Scientist: A phenylalanine in a target loop stands out at this site, touched by both of the binder's interface helices. The target is the addiction module toxin RelE from the DPANN group, and the binder is an 82-residue minibinder.

Target sequence: MPIYEVYTTREFDEDFNKLDNSEKLRVRKIIMQLSLRGDEIGKPLSGLSFFREKKFEGKRLYFLVYKDIFIILAIAIGNKKVQQATINRILIDLSEYQQYVFNIFNKKD

Starting binder: EPVKFSEKQKKAILLYVFFYVLIFGGAKNEKYVLEKAEKWIKELFDNKKNAEEFVSLFKKAFKEYIKERGEEFKELVKRLHQ

A model of the two together, with the target as the first chain:
């Protein structure tokens, strides 16, 4: 049974829509895996347990894990070439993503 | 080996910790925020030196925040626990 609710950002949705059908299917499977075991999926980034990536077909899905409230936020999809730039940008924007998750969490109540 | 963060990244991580403790951790006062933040930072970083650095940075930044804007903190806590 799912443990995490997985939400996406506008950026993620745009990245997803550019994928081919095979890649879209892989992402849907990854999202299911995140919902079941998100805190165990992928690899931690920048030495942070809550900021992770999952590789697929030469690309990476970036996500944040909010373990205490059972929410995962899928942030972006990018290729290997832009990996470090993407990581650096997400780290700078962390507070904005947290505010988005907070708004989601409060509306569920 | 500790990860190196830019000053912007450090500020973003500290703010992330601060709001997480306030919103999800049930923060009640300055002492509670400091204790919860220290525990959580130690759980967030896989490298001990990074955790120690961020605990120190958080304590310094939070204490200066309270010194300068303690009444804003009290109001924020009241609004979160209404």
């Amino acid at each position: 049974m799912p443990i995490y609710e997985v939400y996406t950002t506008r950026e993620f949705d745009e990245d997803f829509n550019k994928l081919d059908n095979s890649e879209k299917l892989r992402v849907r499977k990854i999202i299911m895996q995140l919902s079941l075991r998100g805190d165990e999926i992928g690899k931690p980034l920048s030495g942070l347990s809550f900021f992770r990536e999952k590789k697929f077909e030469g690309k990476r899905l970036y996500f944040l894990v909010y373990k205490d409230i059972f929410i995962i936020l899928a942030i972006a999809i990018g290729n290997k070439k832009v990996q470090q730039a993407t990581i650096n940008r997400i780290l700078i924007d962390l507070s904005e993503y947290q505010q988005y998750v907070f708004n989601i969490f409060n509306k569920k109540d | 080996e500790p990860v190196k963060f830019s000053e912007k990244q450090k500020k973003a991580i500290l703010l992330y910790v601060f709001f997480y403790v306030l919103i999800f951790g049930g923060a009640k006062n300055e002492k509670y925020v400091l204790e919860k933040a220290e525990k959580w930072i130690k759980e967030l970083f896989d490298n001990k030196k990074n955790a120690e650095e961020f605990v120190s940075l958080f304590k310094k930044a939070f204490k200066e925040y309270i010194k300068e804007r303690g009444e804003e903190f009290k109001e924020l806590v009241k609004r979160l626990h209404q």

How do they meet?

Colleague: The binder's first helix lies along the target's helical surface from Asn88 to Phe105, also reaching Tyr66, Asp68 and that phenylalanine, Phe50. The end of its second helix and the following loop meet the target loop from Gly47 to Phe50. All structures and binding effects here are computed predictions, not measurements.

Scientist: What does K8E do in the first helix?

Colleague: Predicted affinity is about unchanged. Lysine and glutamate both rest against target Ile92, which suggests that this contact depends little on charge. Lys8 stays.

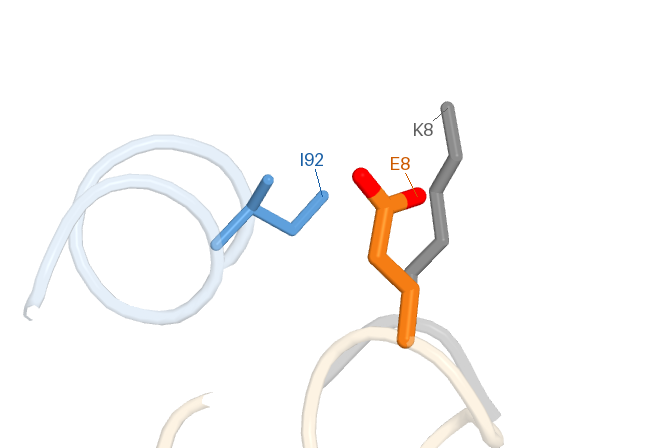
K8E beside target Ile92, with the old side chain gray, the new one orange and target residues blue. The close-ups each come from a single predicted structure, whose polar contacts are dashed; the text goes by what most predictions agree on, which may be fewer bonds.

Scientist: And V3Y, in the binder's opening loop?

Colleague: The two designs are about level by the score. Tyrosine keeps valine's contact with target Ser46 and adds a hydrogen bond to Gln84, but that bond brings no evident benefit. The start remains the best design so far.

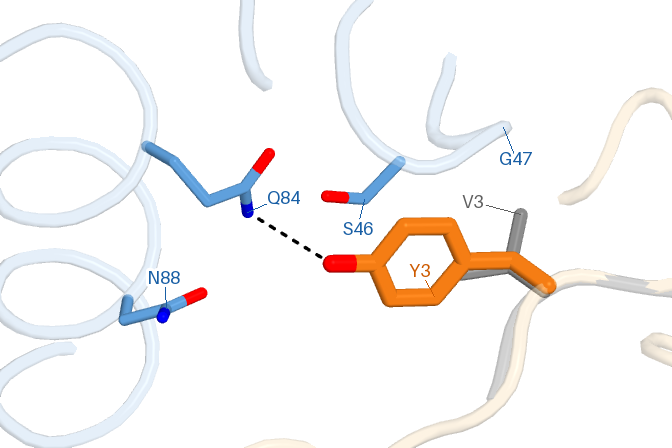
V3Y with target Ser46, Gly47, Gln84 and Asn88.

Scientist: What about V3I together with Y20Q in the first helix?

Colleague: That pair makes a poorer predicted binder and is dropped. Originally, Val3 touches target Ser46, while Tyr20 lies against target Tyr66, Asp68 and Gln98 and hydrogen-bonds to Asp68. The variant cannot be placed reliably, so its contacts are unknown, and neither edit can be blamed alone.

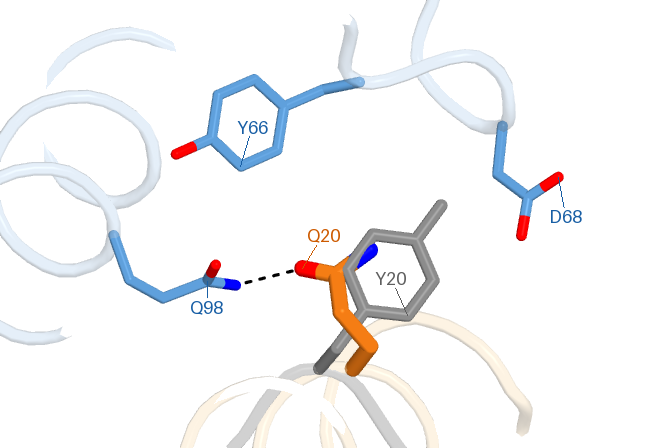
Y20Q with target Tyr66, Asp68 and Gln98.

Scientist: How does A12Y fare, in the same helix?

Colleague: It is predicted to weaken binding greatly, so Ala12 stays. The alanine's methyl group sits against target Ile92. A bulky, rigid ring may not fit there, though the variant has no dependable modelled arrangement to confirm this.

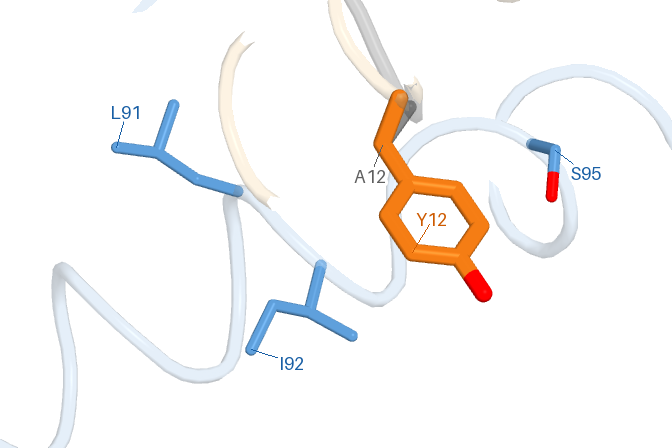
A12Y with target Leu91, Ile92 and Ser95.

Scientist: Suppose the step is A12E with L15I, a turn further along.

Colleague: Predicted binding hardly changes, and neither edit is kept. Glu12 still touches target Ile92 and hydrogen-bonds to Ser95 and to the backbone of Leu94 and Ser95. Ile15 meets target Ser95 as leucine does. Elsewhere, binder Tyr20 gains a bond to the backbone of target Asp68, while binder Gln9 loses its bond to Asn88. These changes may offset each other, and position 12 apparently has room for a longer, flexible side chain.

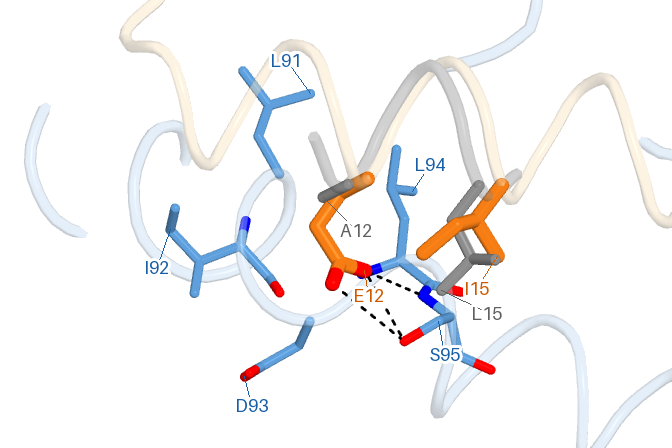
A12E and L15I with the target stretch from Leu91 to Ser95.

Scientist: What comes of Y20H and I23W, further down the first helix?

Colleague: This is a far better predicted binder, and it becomes the best design so far. His20 keeps the hydrogen bond to target Asp68 while giving up tyrosine's broader packing. Where Ile23 reaches only target Phe102, Trp23 spreads over Gln98, Gln99 and Phe102. The wider aromatic face plausibly helps, but this step cannot divide the credit between the edits.

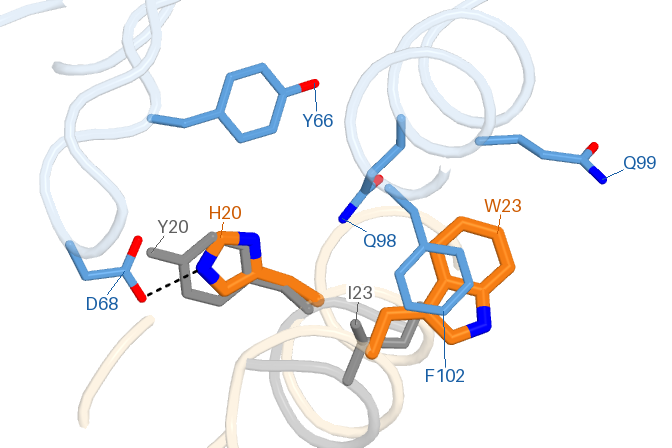
Y20H and I23W with target Tyr66, Asp68, Gln98, Gln99 and Phe102.

Scientist: From that design, what does H20Q do?

Colleague: Predicted affinity decreases, so His20 stays. Glutamine hydrogen-bonds to target Gln98 in place of Asp68. A bond to a neutral amide may be a poor substitute for one to the charged carboxylate.

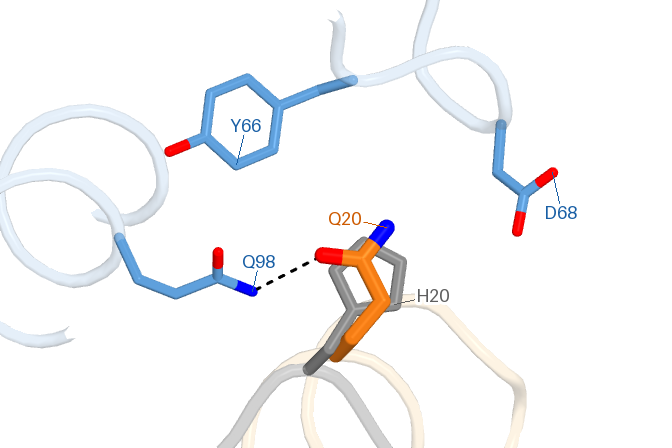
H20Q with target Tyr66, Asp68 and Gln98.

Scientist: And F19Q, next door?

Colleague: It is predicted to strengthen binding and is carried forward. Phe19 only grazes target Gln98, whereas Gln19 settles against both Ser95 and Gln98. A flexible polar side chain probably suits this polar patch better than a phenyl ring.

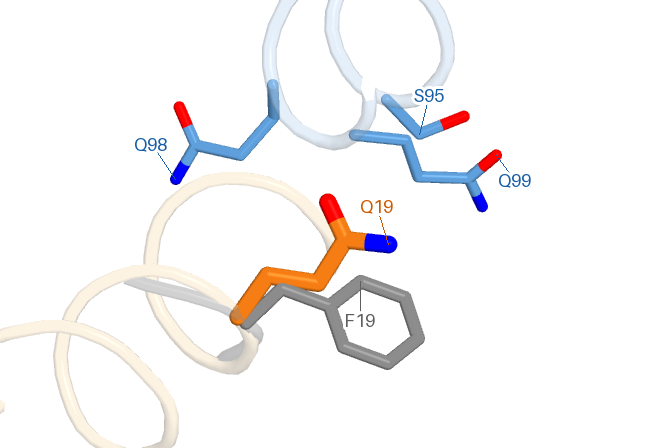
F19Q with target Ser95, Gln98 and Gln99.

Scientist: With Gln19 in place, how does W23F compare?

Colleague: It is roughly equal by the score. Phenylalanine covers the same target residues, Gln98, Gln99 and Phe102, and binder His20 gains a hydrogen bond to Gln98. The smaller aromatic ring seems sufficient, though the best design so far keeps Trp23.

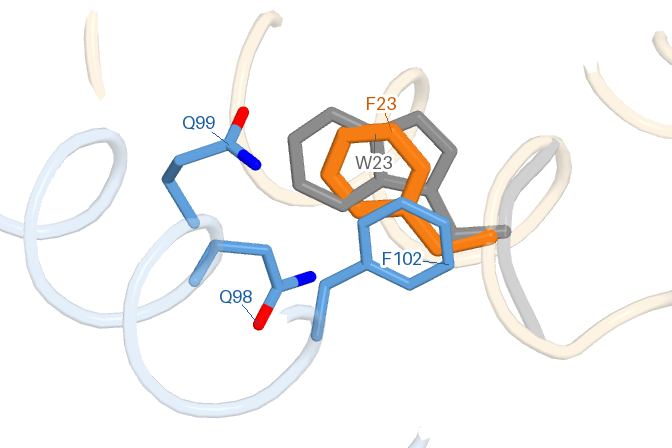
W23F with target Gln98, Gln99 and Phe102.

Scientist: What does H20Q do now that its neighbor is glutamine?

Colleague: It is predicted to destabilize the complex severely. In this design His20 leans on target Tyr66 and bonds to Asp68, while Gln20 merely brushes Asp68 and Gln98. Binder Gln19 also loses its packing against target Gln98, and binder Phe24 loses Tyr66 and Val101. Histidine, which stays, may help seat this whole stretch of helix.

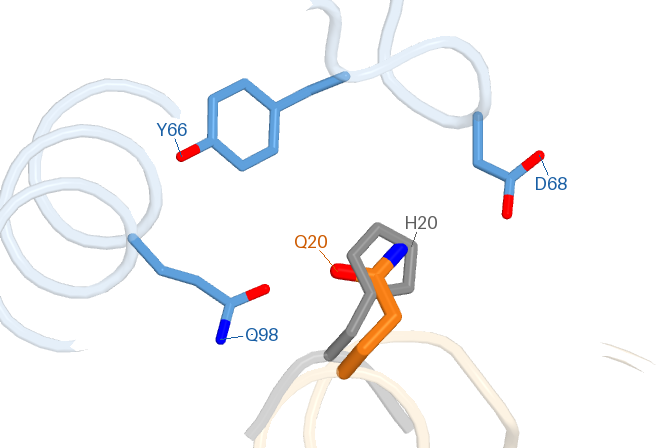
H20Q with target Tyr66, Asp68 and Gln98.

Scientist: And the shorter amide, H20N?

Colleague: That gives a much poorer predicted binder and is set aside. Asparagine trades histidine's contacts with target Tyr66 and Asp68 for a hydrogen bond to Gln98, and the backbone bond from binder Tyr16 to Gln98 disappears. Tyrosine and histidine both bond to Asp68 and neither amide does, so a ring that presents a donor to Asp68 seems to matter.

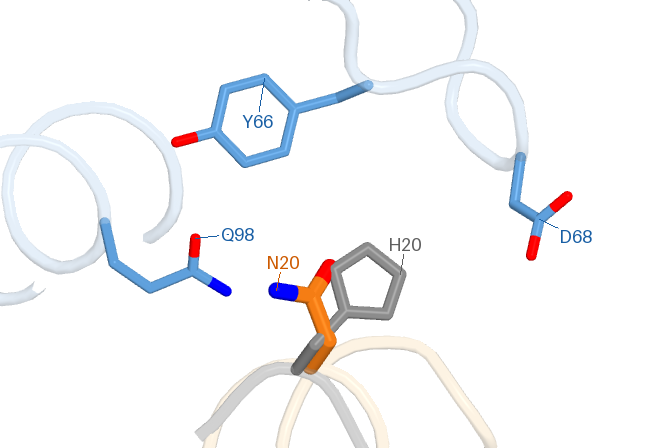
H20N with target Tyr66, Asp68 and Gln98.

Scientist: What happens with L15N?

Colleague: Predicted affinity decreases sharply, and Leu15 stays. Leucine lies against target Ser95, which asparagine scarcely reaches, and binder Phe24 loses contact with target Tyr66 and Val101. Since isoleucine is tolerated here alongside A12E, the position probably needs nonpolar bulk, perhaps to keep the helix seated.

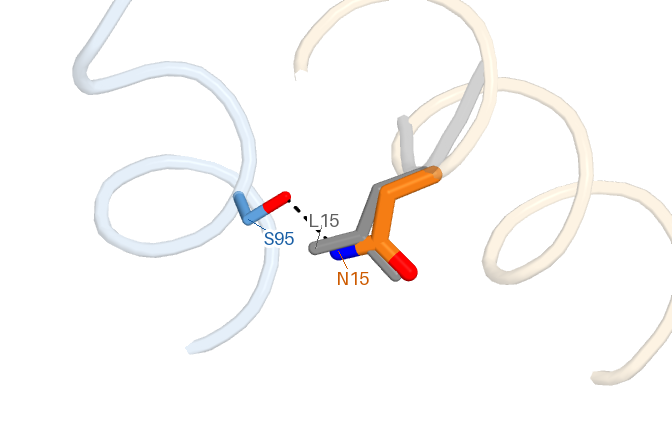
L15N beside target Ser95.

Scientist: How about shortening the glutamine, with Q19N?

Colleague: Predicted binding is much the same, so Gln19 remains. Asparagine gives up target Ser95 but still touches Gln98 and hydrogen-bonds to it. Binder Trp23 loses target Gln98 and Gln99, and binder Phe24 loses Tyr66. The new bond may compensate, and either amide appears to suit position 19.

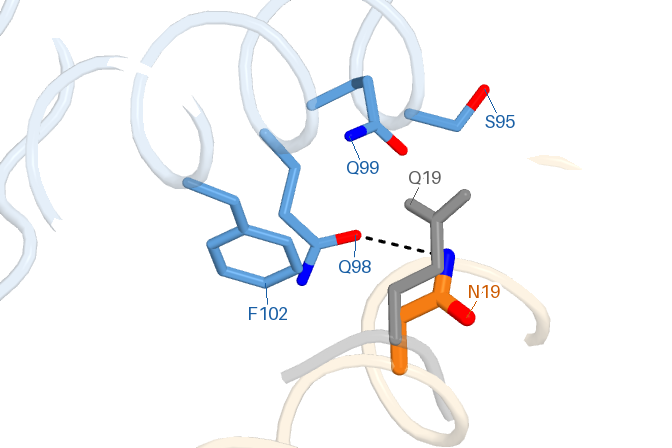
Q19N with target Ser95, Gln98, Gln99 and Phe102.

Scientist: What does Y16H do, in the middle of that helix?

Colleague: It leaves predicted affinity about where it is. Histidine fits against target Phe50, Tyr66, Leu94 and Gln98, as tyrosine does. It keeps the backbone hydrogen bond to Gln98 and adds one from its side chain. Either ring seems able to fill this spot, and Tyr16 is retained.

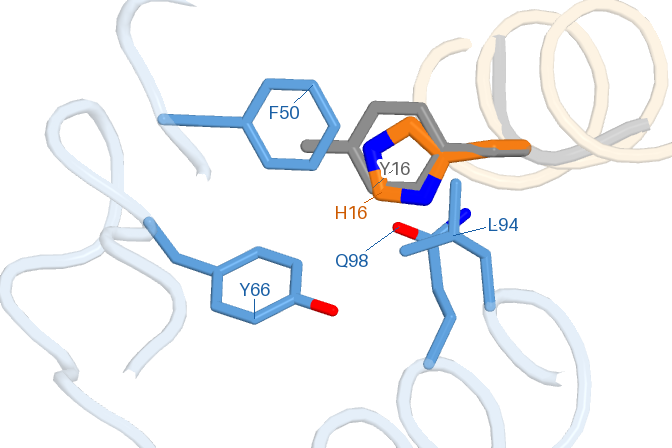
Y16H with target Phe50, Tyr66, Leu94 and Gln98.

Scientist: And W23L?

Colleague: That variant is inferior by the score, so Trp23 stays. Leucine holds on to target Phe102 but misses Gln98 and Gln99. Binder Phe24 loses target Tyr66 and Val101, and binder Gln19 swaps packing against Gln98 for a hydrogen bond. Given that phenylalanine matches tryptophan, a flat aromatic face appears to offer something that hydrophobicity alone does not.

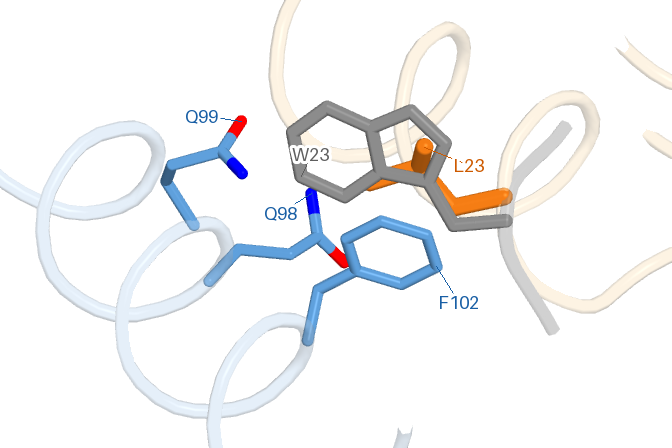
W23L with target Gln98, Gln99 and Phe102.

Scientist: What about D46L, in the loop after the second helix?

Colleague: It is predicted to stabilize the complex and joins the best design so far. Aspartate contacts only target Gly47, to which it is hydrogen-bonded backbone to backbone. Leucine preserves that bond and also reaches target Pro44 and Ser49. Covering the proline with a nonpolar side chain may explain the gain, although binder Gln19 also shifts from packing to hydrogen bonding with target Gln98.

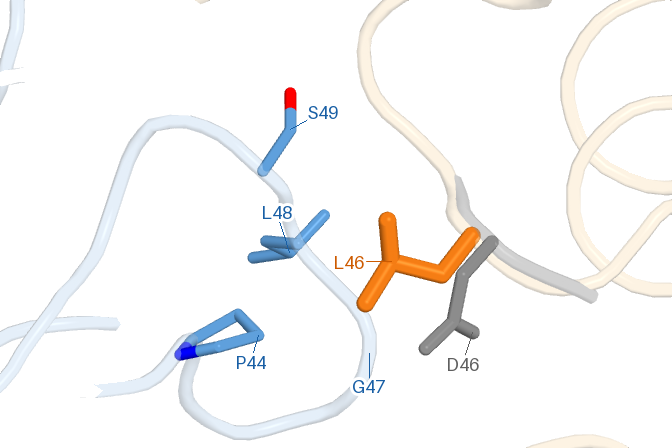
D46L with target Pro44, Gly47, Leu48 and Ser49.

Scientist: How does L44N fare, at the end of the second helix?

Colleague: Predicted affinity increases, and the edit is kept. Asparagine retains leucine's backbone bonds with target Ser49 and its contact with Phe50, and adds a side-chain hydrogen bond to Ser49. Binder Tyr16 gains a bond to target Tyr66, and binder Trp40 now meets Phe50. In exchange, binder Gln19 loses a bond to target Ser95, while binder Glu43 loses a backbone bond to Ser49 and Leu46 stops touching it. The amide's pairing with serine is a plausible cause, possibly helped by the surrounding shifts.

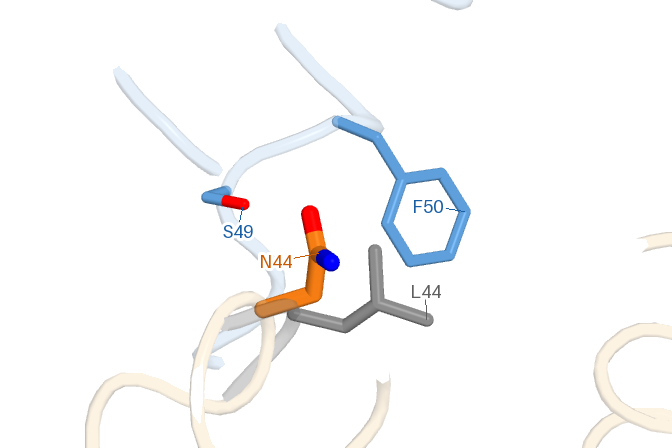
L44N with target Ser49 and Phe50.

Scientist: And E43F, just before it?

Colleague: There is no appreciable change in predicted binding, so Glu43 stays. Glutamate only skims target Ser49, and phenylalanine does little more, brushing Ser49 and Lys67. The position is probably too peripheral for a ring to bury much surface.

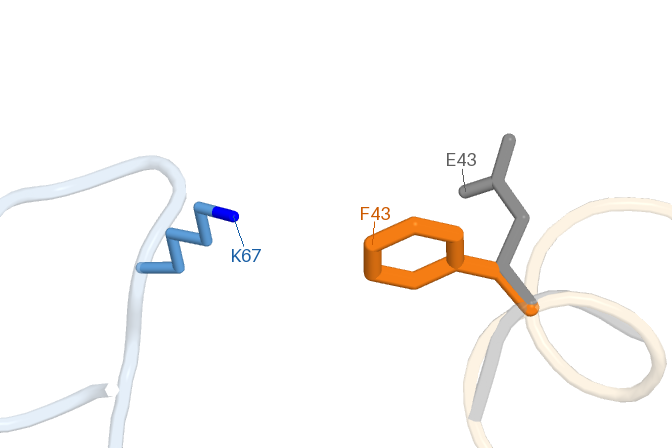
E43F beside target Lys67.

Scientist: Which design is best overall?

Colleague: The one carrying F19Q, Y20H, I23W, L44N and D46L. It is a far better predicted binder than the start, and its interface is modelled with confidence.

Final binder: EPVKFSEKQKKAILLYVFQHVLWFGGAKNEKYVLEKAEKWIKENFLNKKNAEEFVSLFKKAFKEYIKERGEEFKELVKRLHQ

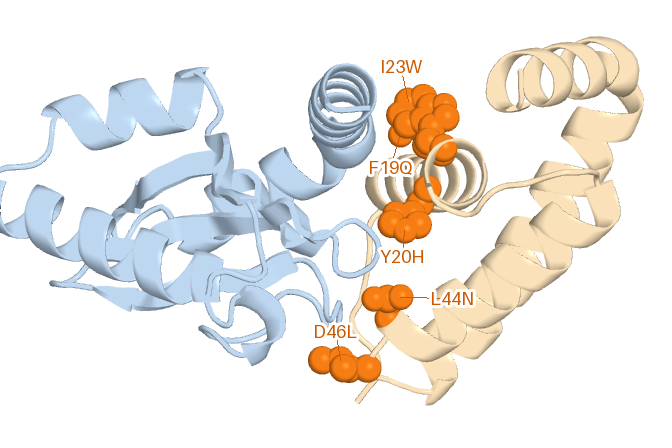
The whole final complex, with the target pale blue, the binder pale orange and side chains that differ from the start as orange spheres.

Scientist: So what does this target want from a binder?

Colleague: The predictions favor a first helix that presents rings to the target. At binder position 16, tyrosine or histidine fits among target Phe50, Tyr66 and Leu94. At 20, histidine supplies the hydrogen bond to target Asp68, and at 23, tryptophan or phenylalanine spans target Gln98, Gln99 and Phe102. Binder Phe24 covers the target's hydrophobic patch of Ile69, Val101, Phe102 and Phe105, though no edit tests it. Beside these rings, an amide is favored at 19 and nonpolar bulk at 15.

Along the target loop, the predictions favor backbone pairing with Gly47 and Ser49, supported by binder Asn44 bonding to Ser49 and binder Leu46 covering target Pro44. They disfavor tyrosine at binder position 12, asparagine at 15, either amide at 20 and leucine at 23. The single edits at 3, 8 and 43 make little difference, and an added hydrogen bond does not by itself ensure higher predicted affinity.